The target was a DUF1508 domain-containing protein from Actinomycetota.

Target sequence: MRFEIKADKGGNYSWWLISSNGQTVAWAGESFASKSNAKRAASSFKAGASAAAFEVYEDKGGHYRWRARRGGNTVAVGGEAFASKSNAQRAADNVQGKAGDADLGE

Starting nanobody, numbered sequentially along the chain: QVQLQESGGGLVQAGGSLRLSCAASGTTSTLIRMGWYRQAPGKEREFVATIFETGATLYADSVKGRFTISRDNAKNTVYLQMNSLKPEDTAVYYCAVSENPFDDDDYWGQGTQVTVSS

The predicted pose of the binder on its target:
């Protein structure tokens, strides 16, 4: 896994967590006004992922997603929606277990 | 396909207020991002404000403290409350929404004119 810091379509910045097969497995769930703020957010998630509370929830369309929470804030969101709760949970567990070892670059 | 219906534009004197609305239809998917952009004559389109499914918000520096973005998830509607309007806020305001955080393909409204007279 690696972190990518990129501009979004509005000219703001976010972070994405990319698996070795090129799939986006997580992102910040928001954008930031600067690249340095996005990188700081990515670094914070990397350091705290093992301690974050990952929860699976059903979205408006009846699909399952996950989010990671720390200190009352959402700090990461899953990269895709899943048809089953168990698949969303497995994806969340994989990110929680691997995010701390992900390369943090540009 | 997601369809967007914007409203609330118009003519207002400097120092006045307007509230823009944008209702999204044609989807049962979660709208991950809902936001506003604007384009003045002879200028490139610029970011104004975005609100995310998480509740997080982001504003352009030029509108911070004067504009407030909000959303009503039950109505799939995003709002832009514009206070303390200035002539430089005169532009066509576009609603944009996205169902996918990683897709550059937003759905865009047709735009609504905001004109602020001095």
């Amino acid at each position: 896994m690696r972190f990518e810091i990129k501009a979004d379509k509005g000219g703001n910045y976010s972070w994405w967590l990319i698996s070795s097969n090129g799939q986006t497995v997580a992102w910040a769930g928001e954008s930031f006004a600067s690249k340095s703020n996005a990188k700081r957010a990515a670094s914070s998630f990397k350091a705290g992922a093992s301690a974050a509370a990952f929860e699976v929830y059903e979205d408006k369309g009846g699909h399952y997603r996950w989010r990671a929470r720390r200190g009352g804030n959402t700090v990461a969101v899953g990269g895709e929606a899943f048809a089953s709760k168990s698949n969303a949970q497995r994806a969340a567990d994989n990110v929680q277990g691997k995010a701390g070892d992900a390369d943090l670059g540009e | 396909q997601v369809q967007l219906q914007e409203s609330g534009g118009g003519l207002v004197q400097a120092g006045g207020s307007l509230r823009l609305s944008c209702a999204a239809s044609g989807t049962t998917s979660t709208l991950i991002r809902m936001g506003w952009y604007r384009q003045a004559p002879g200028k490139e389109r610029e970011f104004v404000a975005t609100i995310f499914e998480t509740g997080a918000t982001l504003y352009a520096d030029s509108v911070k403290g004067r504009f407030t973005i909000s959303r009503d998830n039950a109505k799939n509607t995003v709002y832009l409350q514009m206070n303390s309007l200035k002539p430089e806020d005169t532009a066509v305001y576009y609603c944009a929404v996205s169902e996918n955080p990683f897709d550059d393909d937003d759905y865009w409204g047709q735009g609504t004119q905001v004109t602020v007279s001095s």

All structures and outcomes described here were computational predictions, and none was confirmed by experiment.

## Candidate 1: S29G and T30D

In the binder's CDR1, Ser29 had no steady target contact, and Thr30 only grazed the target's Asp59 and Lys60. Once S29G and T30D were in the sequence, predicted affinity was much higher, and this candidate became the parent, the base for further substitutions.

Asp30 packed against Asp59 and hydrogen-bonded to the Lys60 backbone, while Gly29 stayed peripheral. The binder's Glu53 gained a salt bridge to the target's Arg65, although Thr54 and Phe102 lost contacts. A flexible glycine beside a hydrogen-bond acceptor may have seated the loop better, but neither substitution was tested alone.

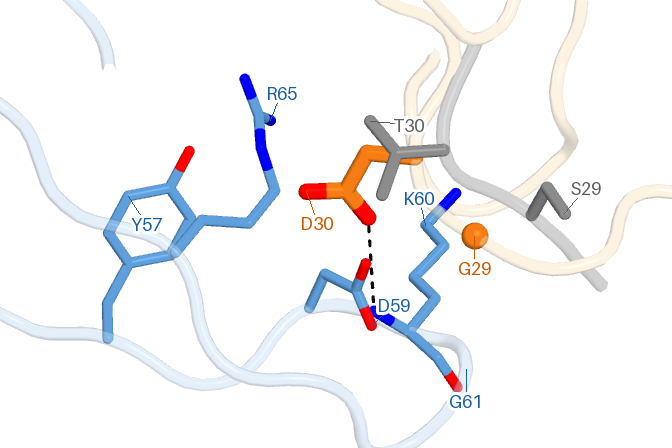
S29G and T30D near target Asp59, Lys60 and Gly61, with old side chains in gray, new ones in orange and target residues in blue. These views use one predicted model apiece and draw its polar contacts as dashes; the discussion ignores those that don't recur across predictions.

## Candidate 2: L58V and D103L

Leu58 in CDR2 packed against the target's Asn12, Ser31 and Phe32, while Asp103 in CDR3 lay against Asp8 and Lys9 and hydrogen-bonded to the latter. For the binder carrying L58V and D103L, predicted association was strongly disfavored relative to the parent.

No reliable complex emerged. Valine may have been too short, or leucine may have removed a useful hydrogen bond.

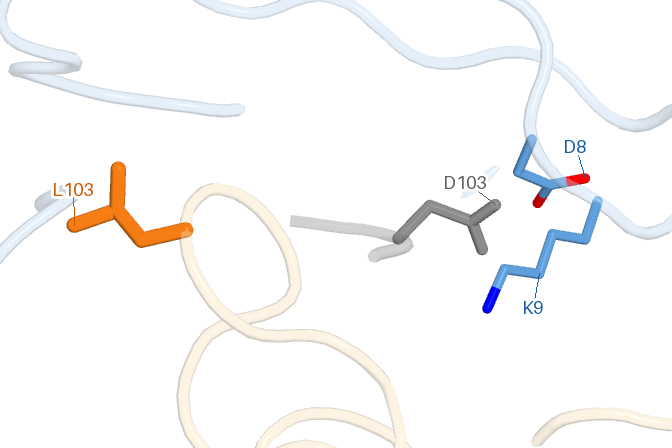
D103L, overlaid on the parent's pose, beside target Asp8 and Lys9.

## Candidate 3: D30E and F52W

Asp30 met the target's Asp59 and Lys60, and Phe52 in CDR2 rested on Trp27, Gly29, Glu30 and Ser31. The prediction for D30E with F52W was that binding went down.

Glu30 preserved the hydrogen bond to Lys60, but Trp52 no longer reached Trp27, and the binder's Glu53 lost its salt bridge. New contacts from Thr54, Pro101 and Phe102 did not compensate. The larger ring perhaps shifted CDR2, though the longer acid could also have contributed.

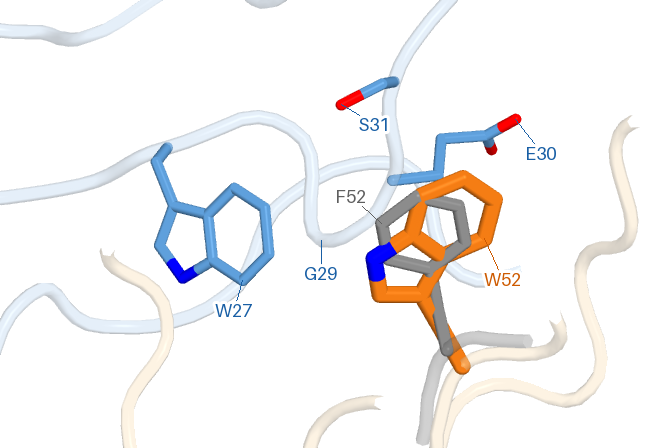
F52W among target Trp27, Gly29, Glu30 and Ser31.

## Candidate 4: D30S and E53D

Asp30 bonded to the backbone of the target's Lys60, while Glu53 in CDR2 hydrogen-bonded to Tyr57 and paired with Arg65. With D30S and E53D, modelled binding deteriorated sharply relative to the parent.

The binder could not be placed with confidence. Aspartate retained the charge at position 53 but may have lacked the reach to Arg65, and serine may have weakened the CDR1 contact.

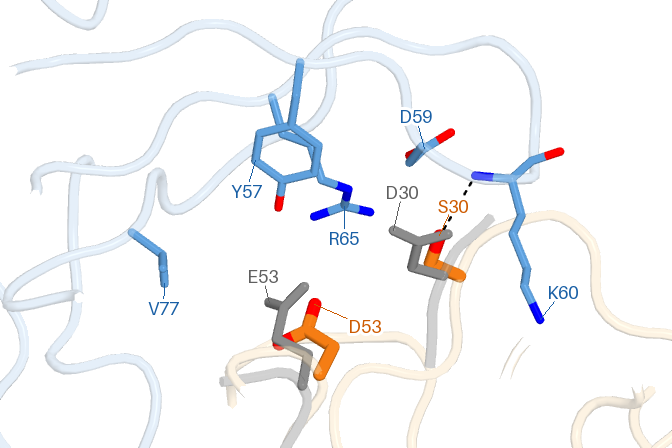
D30S and E53D near target Tyr57, Asp59, Lys60 and Arg65.

## Candidate 5: T54D

Thr54 in CDR2 packed against the target's Gly29 and Thr74. Its replacement, T54D, greatly worsened predicted binding.

No dependable pose was found. Aspartate lacks threonine's methyl group and is costly to strip of water, so it probably suited this close-packed site poorly, especially with the target's acidic Glu30 nearby.

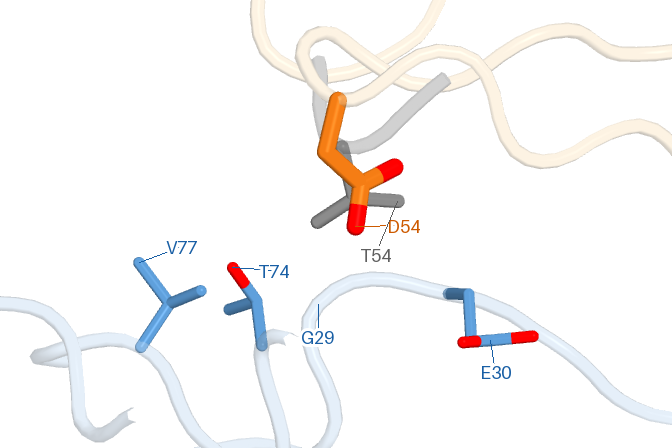
T54D, overlaid on the parent's pose, near target Gly29, Glu30 and Thr74.

## Candidate 6: L58I and F102L

Leu58 contacted the target's Asn12, Ser31 and Phe32, and Phe102 in CDR3 rested on Thr24. Once L58I and F102L were introduced, expected affinity was higher, and both were carried forward.

Ile58 packed on Asn12, Phe32 and Ala33, and Leu102 kept the Thr24 contact. The binder's framework Tyr37 now reached the target's Gly10, and Thr54 regained a hydrogen bond to the Gly29 backbone. Reshaping these hydrophobic side chains seemed to permit a closer fit, though their contributions could not be separated.

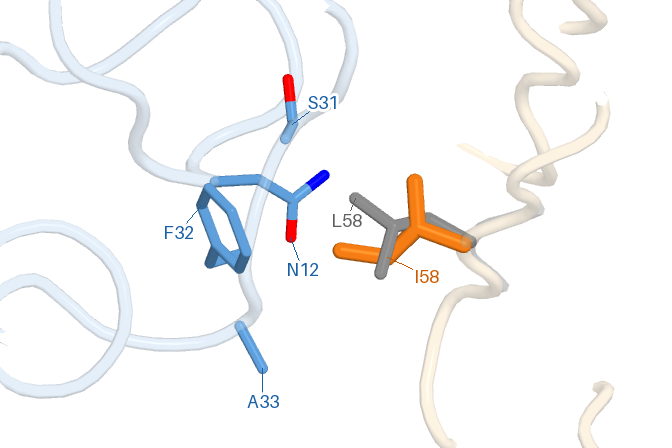
L58I beside target Asn12, Ser31, Phe32 and Ala33.

## Candidate 7: F52Q

Phe52 covered the target's Trp27 and the stretch from Gly29 to Ser31. For the binder carrying F52Q, computed association was far less favorable than for the parent.

The binding mode became uncertain. A flexible, polar glutamine presumably could not replace the flat, nonpolar face of the ring.

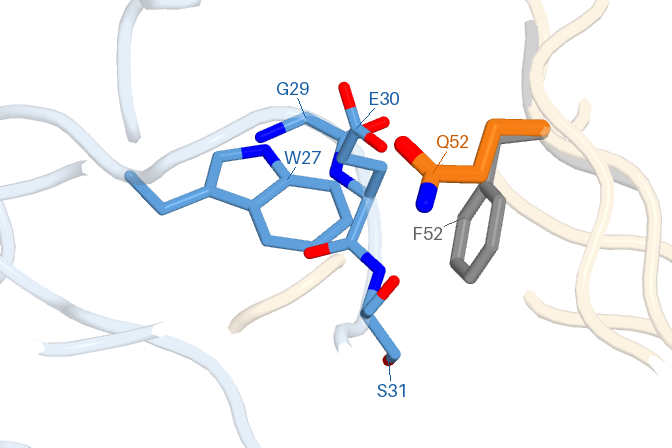
F52Q, overlaid on the parent's pose, among target Trp27, Gly29, Glu30 and Ser31.

## Candidate 8: I58N and L102F

Ile58 lay against the target's Asn12, Phe32 and Ala33, and Leu102 against Thr24. For I58N with L102F, the prediction was a steep fall in binding.

Asn58 hydrogen-bonded to the Ser31 backbone but left Phe32 and Ala33, and the binder's Tyr37 lost Gly10. Phe102 touched Trp16 as well as Thr24. Since earlier parents had tolerated Phe102, lost hydrophobic packing at position 58 was the likelier cause.

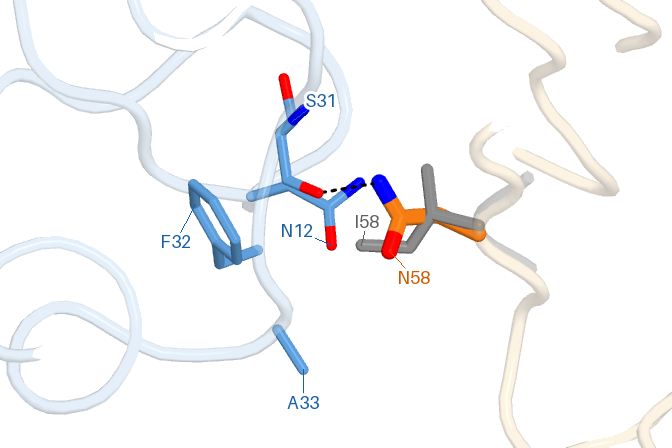
I58N beside target Asn12, Ser31, Phe32 and Ala33.

## Candidate 9: F52H and D103Q

Phe52 sat on the target's Trp27 and Gly29 to Ser31, while Asp103 hydrogen-bonded to the Lys9 backbone despite lying near the like-charged Asp8. With F52H and D103Q, predicted binding deteriorated markedly.

No convincing arrangement was obtained. Histidine is smaller and more polar than phenylalanine and may have packed less well, while any relief of repulsion by Gln103 was not enough.

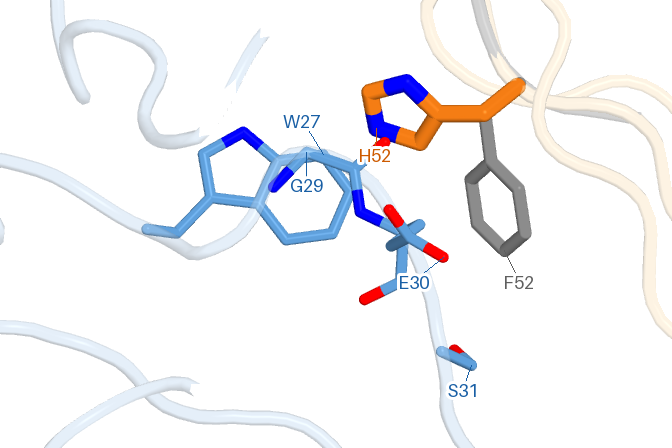
F52H, overlaid on the parent's pose, among target Trp27, Gly29, Glu30 and Ser31.

## Candidate 10: D106Y

Asp106 in CDR3 formed a salt bridge with the target's Lys9. The substitution D106Y improved modelled binding and was retained.

Tyr106 packed against Lys9 instead. Elsewhere, the binder's Arg33 met the target's Trp27, Tyr37 hydrogen-bonded to the Gly10 backbone, and Asp103 touched Trp16. An aromatic ring can cover lysine's long aliphatic stem, which may have been worth more than an ion pair competing with water.

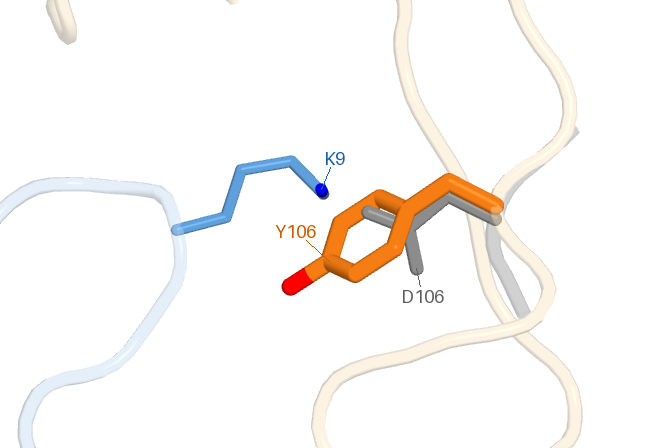
D106Y beside target Lys9.

## Candidate 11: N100S

Asn100 in CDR3 made no lasting contact with the target. Once N100S was in place, predicted affinity was higher, and the candidate became the parent.

Ser100 was equally detached, and the only new contact joined the binder's Ile58 to the target's Ser31. The contacts did not explain the gain, although an effect on loop shape was possible.

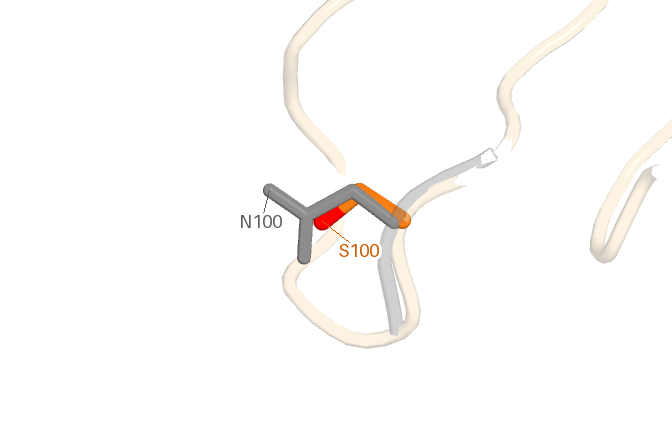
N100S, with no target residue close enough to be drawn.

## Candidate 12: P101W and Y106Q

Pro101 in CDR3 packed on the target's Trp27 and Gly79, with its backbone hydrogen-bonded to Trp16, and Tyr106 covered Lys9. For the binder carrying P101W and Y106Q, modelled association was heavily disfavored.

The complex was no longer well defined. Tryptophan may have crowded the site and removed proline's restraint on the loop, while glutamine gave up the ring against Lys9.

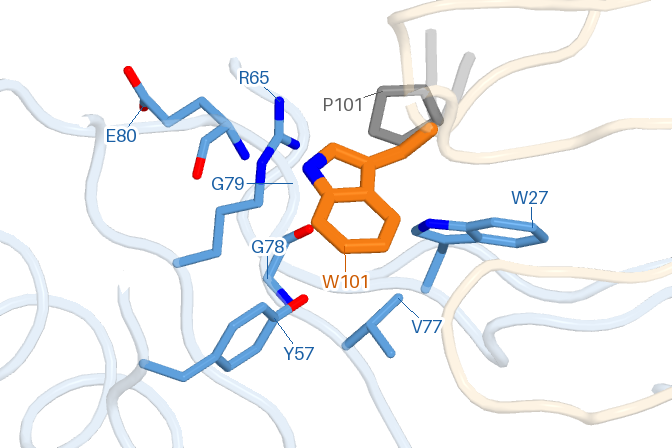
P101W near target Trp27, Val77, Gly78 and Gly79.

## Candidate 13: T28R and L102D

Thr28 in CDR1 only brushed the target's Gly61 and His63, and Leu102 packed on Thr24. The prediction for T28R with L102D was that binding went up, and both were kept.

Arg28 remained marginal, whereas Asp102 hydrogen-bonded to Thr24. The binder's Glu53 exchanged its bond to Tyr57 for one to Trp27 and packed on Trp27 and Val77, while Ile58 lost Ser31. A carboxylate is a good partner for threonine's hydroxyl, but the gain could not be assigned to Asp102 alone.

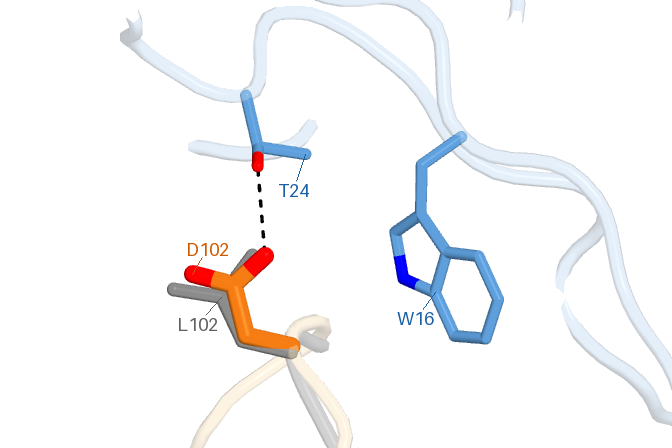
L102D near target Trp16 and Thr24.

## Candidate 14: I58H

Ile58 packed against the target's Asn12 and Phe32. With I58H, predicted binding deteriorated greatly relative to the parent.

His58 made only glancing contact there. The binder's Tyr37 lost its hold on Gly10, and Glu53 its packing on Trp27, suggesting that a polar ring fitted poorly and unsettled the surrounding interface.

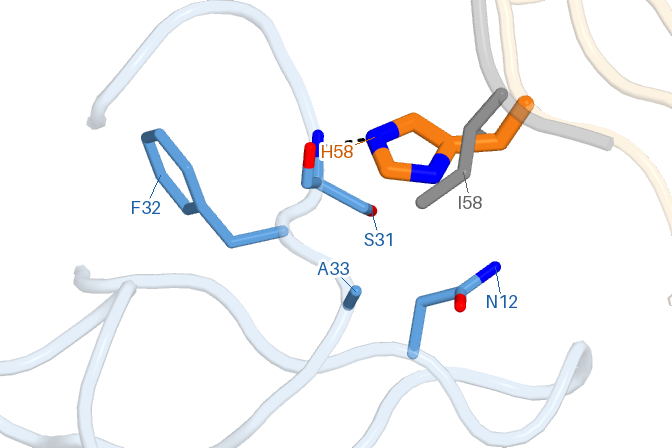
I58H beside target Asn12, Ser31, Phe32 and Ala33.

## Candidate 15: I58N

The same Ile58, resting on the target's Asn12 and Phe32, was next changed to asparagine with no accompanying substitution. I58N severely worsened expected binding.

No trustworthy pose resulted. This supported the reading of candidate 8, that an amide could not stand in for hydrophobic packing against Phe32.

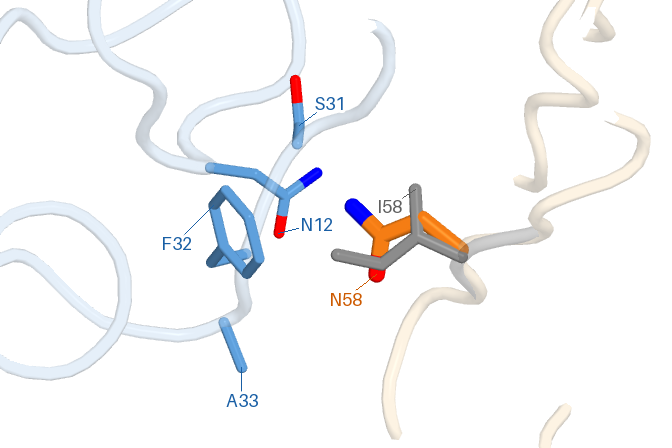
I58N, overlaid on the parent's pose, beside target Asn12, Ser31, Phe32 and Ala33.

## Candidate 16: D102N and Y106G

Asp102 hydrogen-bonded to the target's Thr24, and Tyr106 lay against Lys9. Once D102N and Y106G were in the sequence, predicted affinity was lower.

Both new residues scarcely reached the target. The binder's Arg33 gained a salt bridge to Asp8, while Glu53 returned to Tyr57 and left Trp27 and Val77. The new ion pair apparently did not offset the lost hydrogen bond and packing.

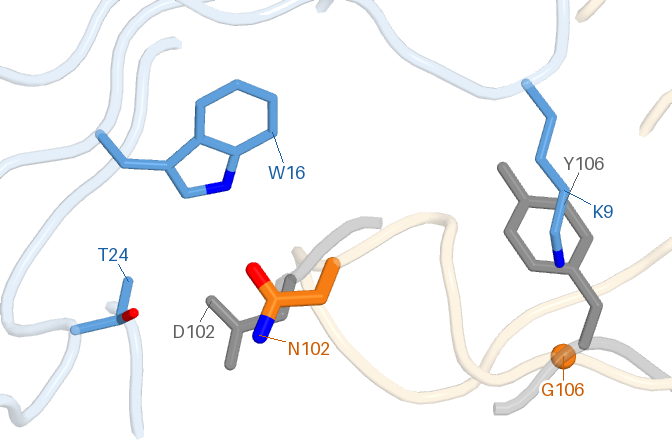
D102N and Y106G near target Lys9, Trp16 and Thr24.

## Candidate 17: F52Q and I58L

Phe52 packed on the target's Trp27 and Gly29 to Ser31, and Ile58 on Asn12 and Phe32. For the binder carrying F52Q and I58L, computed association was strongly disfavored relative to the parent.

Its placement was unresolved. Earlier parents had accommodated Leu58, whereas F52Q alone had been damaging, so loss of the ring was the probable cause.

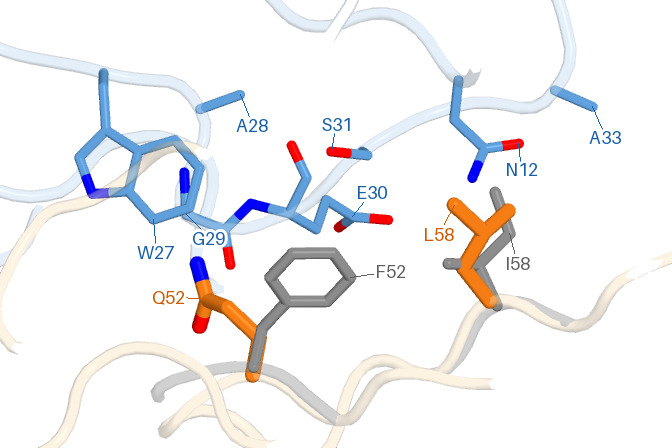
F52Q and I58L, overlaid on the parent's pose, near target Asn12, Trp27, Ser31 and Ala33.

## The resulting design and the target's preferences

The best design was candidate 13, which carried T28R, S29G, T30D, L58I, N100S, F102D and D106Y. Its interface was confidently modelled, and its predicted binding far exceeded that of the starting nanobody.

Final sequence: QVQLQESGGGLVQAGGSLRLSCAASGTRGDLIRMGWYRQAPGKEREFVATIFETGATIYADSVKGRFTISRDNAKNTVYLQMNSLKPEDTAVYYCAVSESPDDDDYYWGQGTQVTVSS

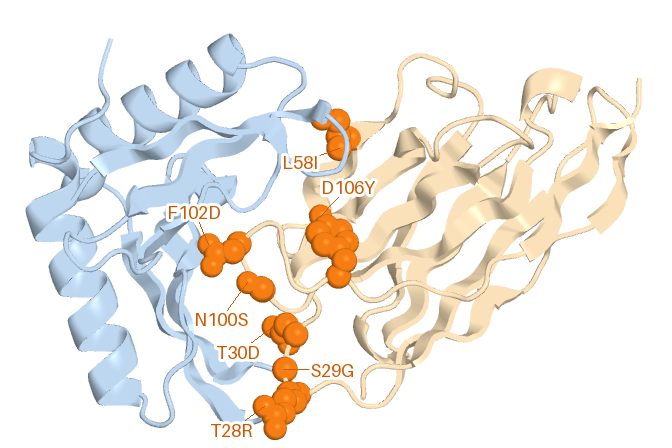
The final complex, with the target in pale blue, the binder in pale orange and side chains that differ from the start as orange spheres.

The predictions favored a CDR2 built for close packing: phenylalanine at position 52 over the target's Trp27 and Gly29 to Ser31, threonine at 54 against Gly29 and Thr74, and isoleucine or leucine at 58 against Asn12 and Phe32. In CDR3 they favored tyrosine at 106 against Lys9 and, for reasons that remained unclear, serine at 100.

Evidence from paired substitutions was less certain, but it supported Gly29 and Asp30 in the binder near the target's Lys60, Glu53 reaching Arg65, Pro101 against Trp27, Asp102 bonding to Thr24 and Asp103 bonding to the Lys9 backbone. The clearest changes to avoid were glutamine at 52, aspartate at 54, and asparagine or histidine at 58, each of which put a more polar group where the models favored nonpolar contact.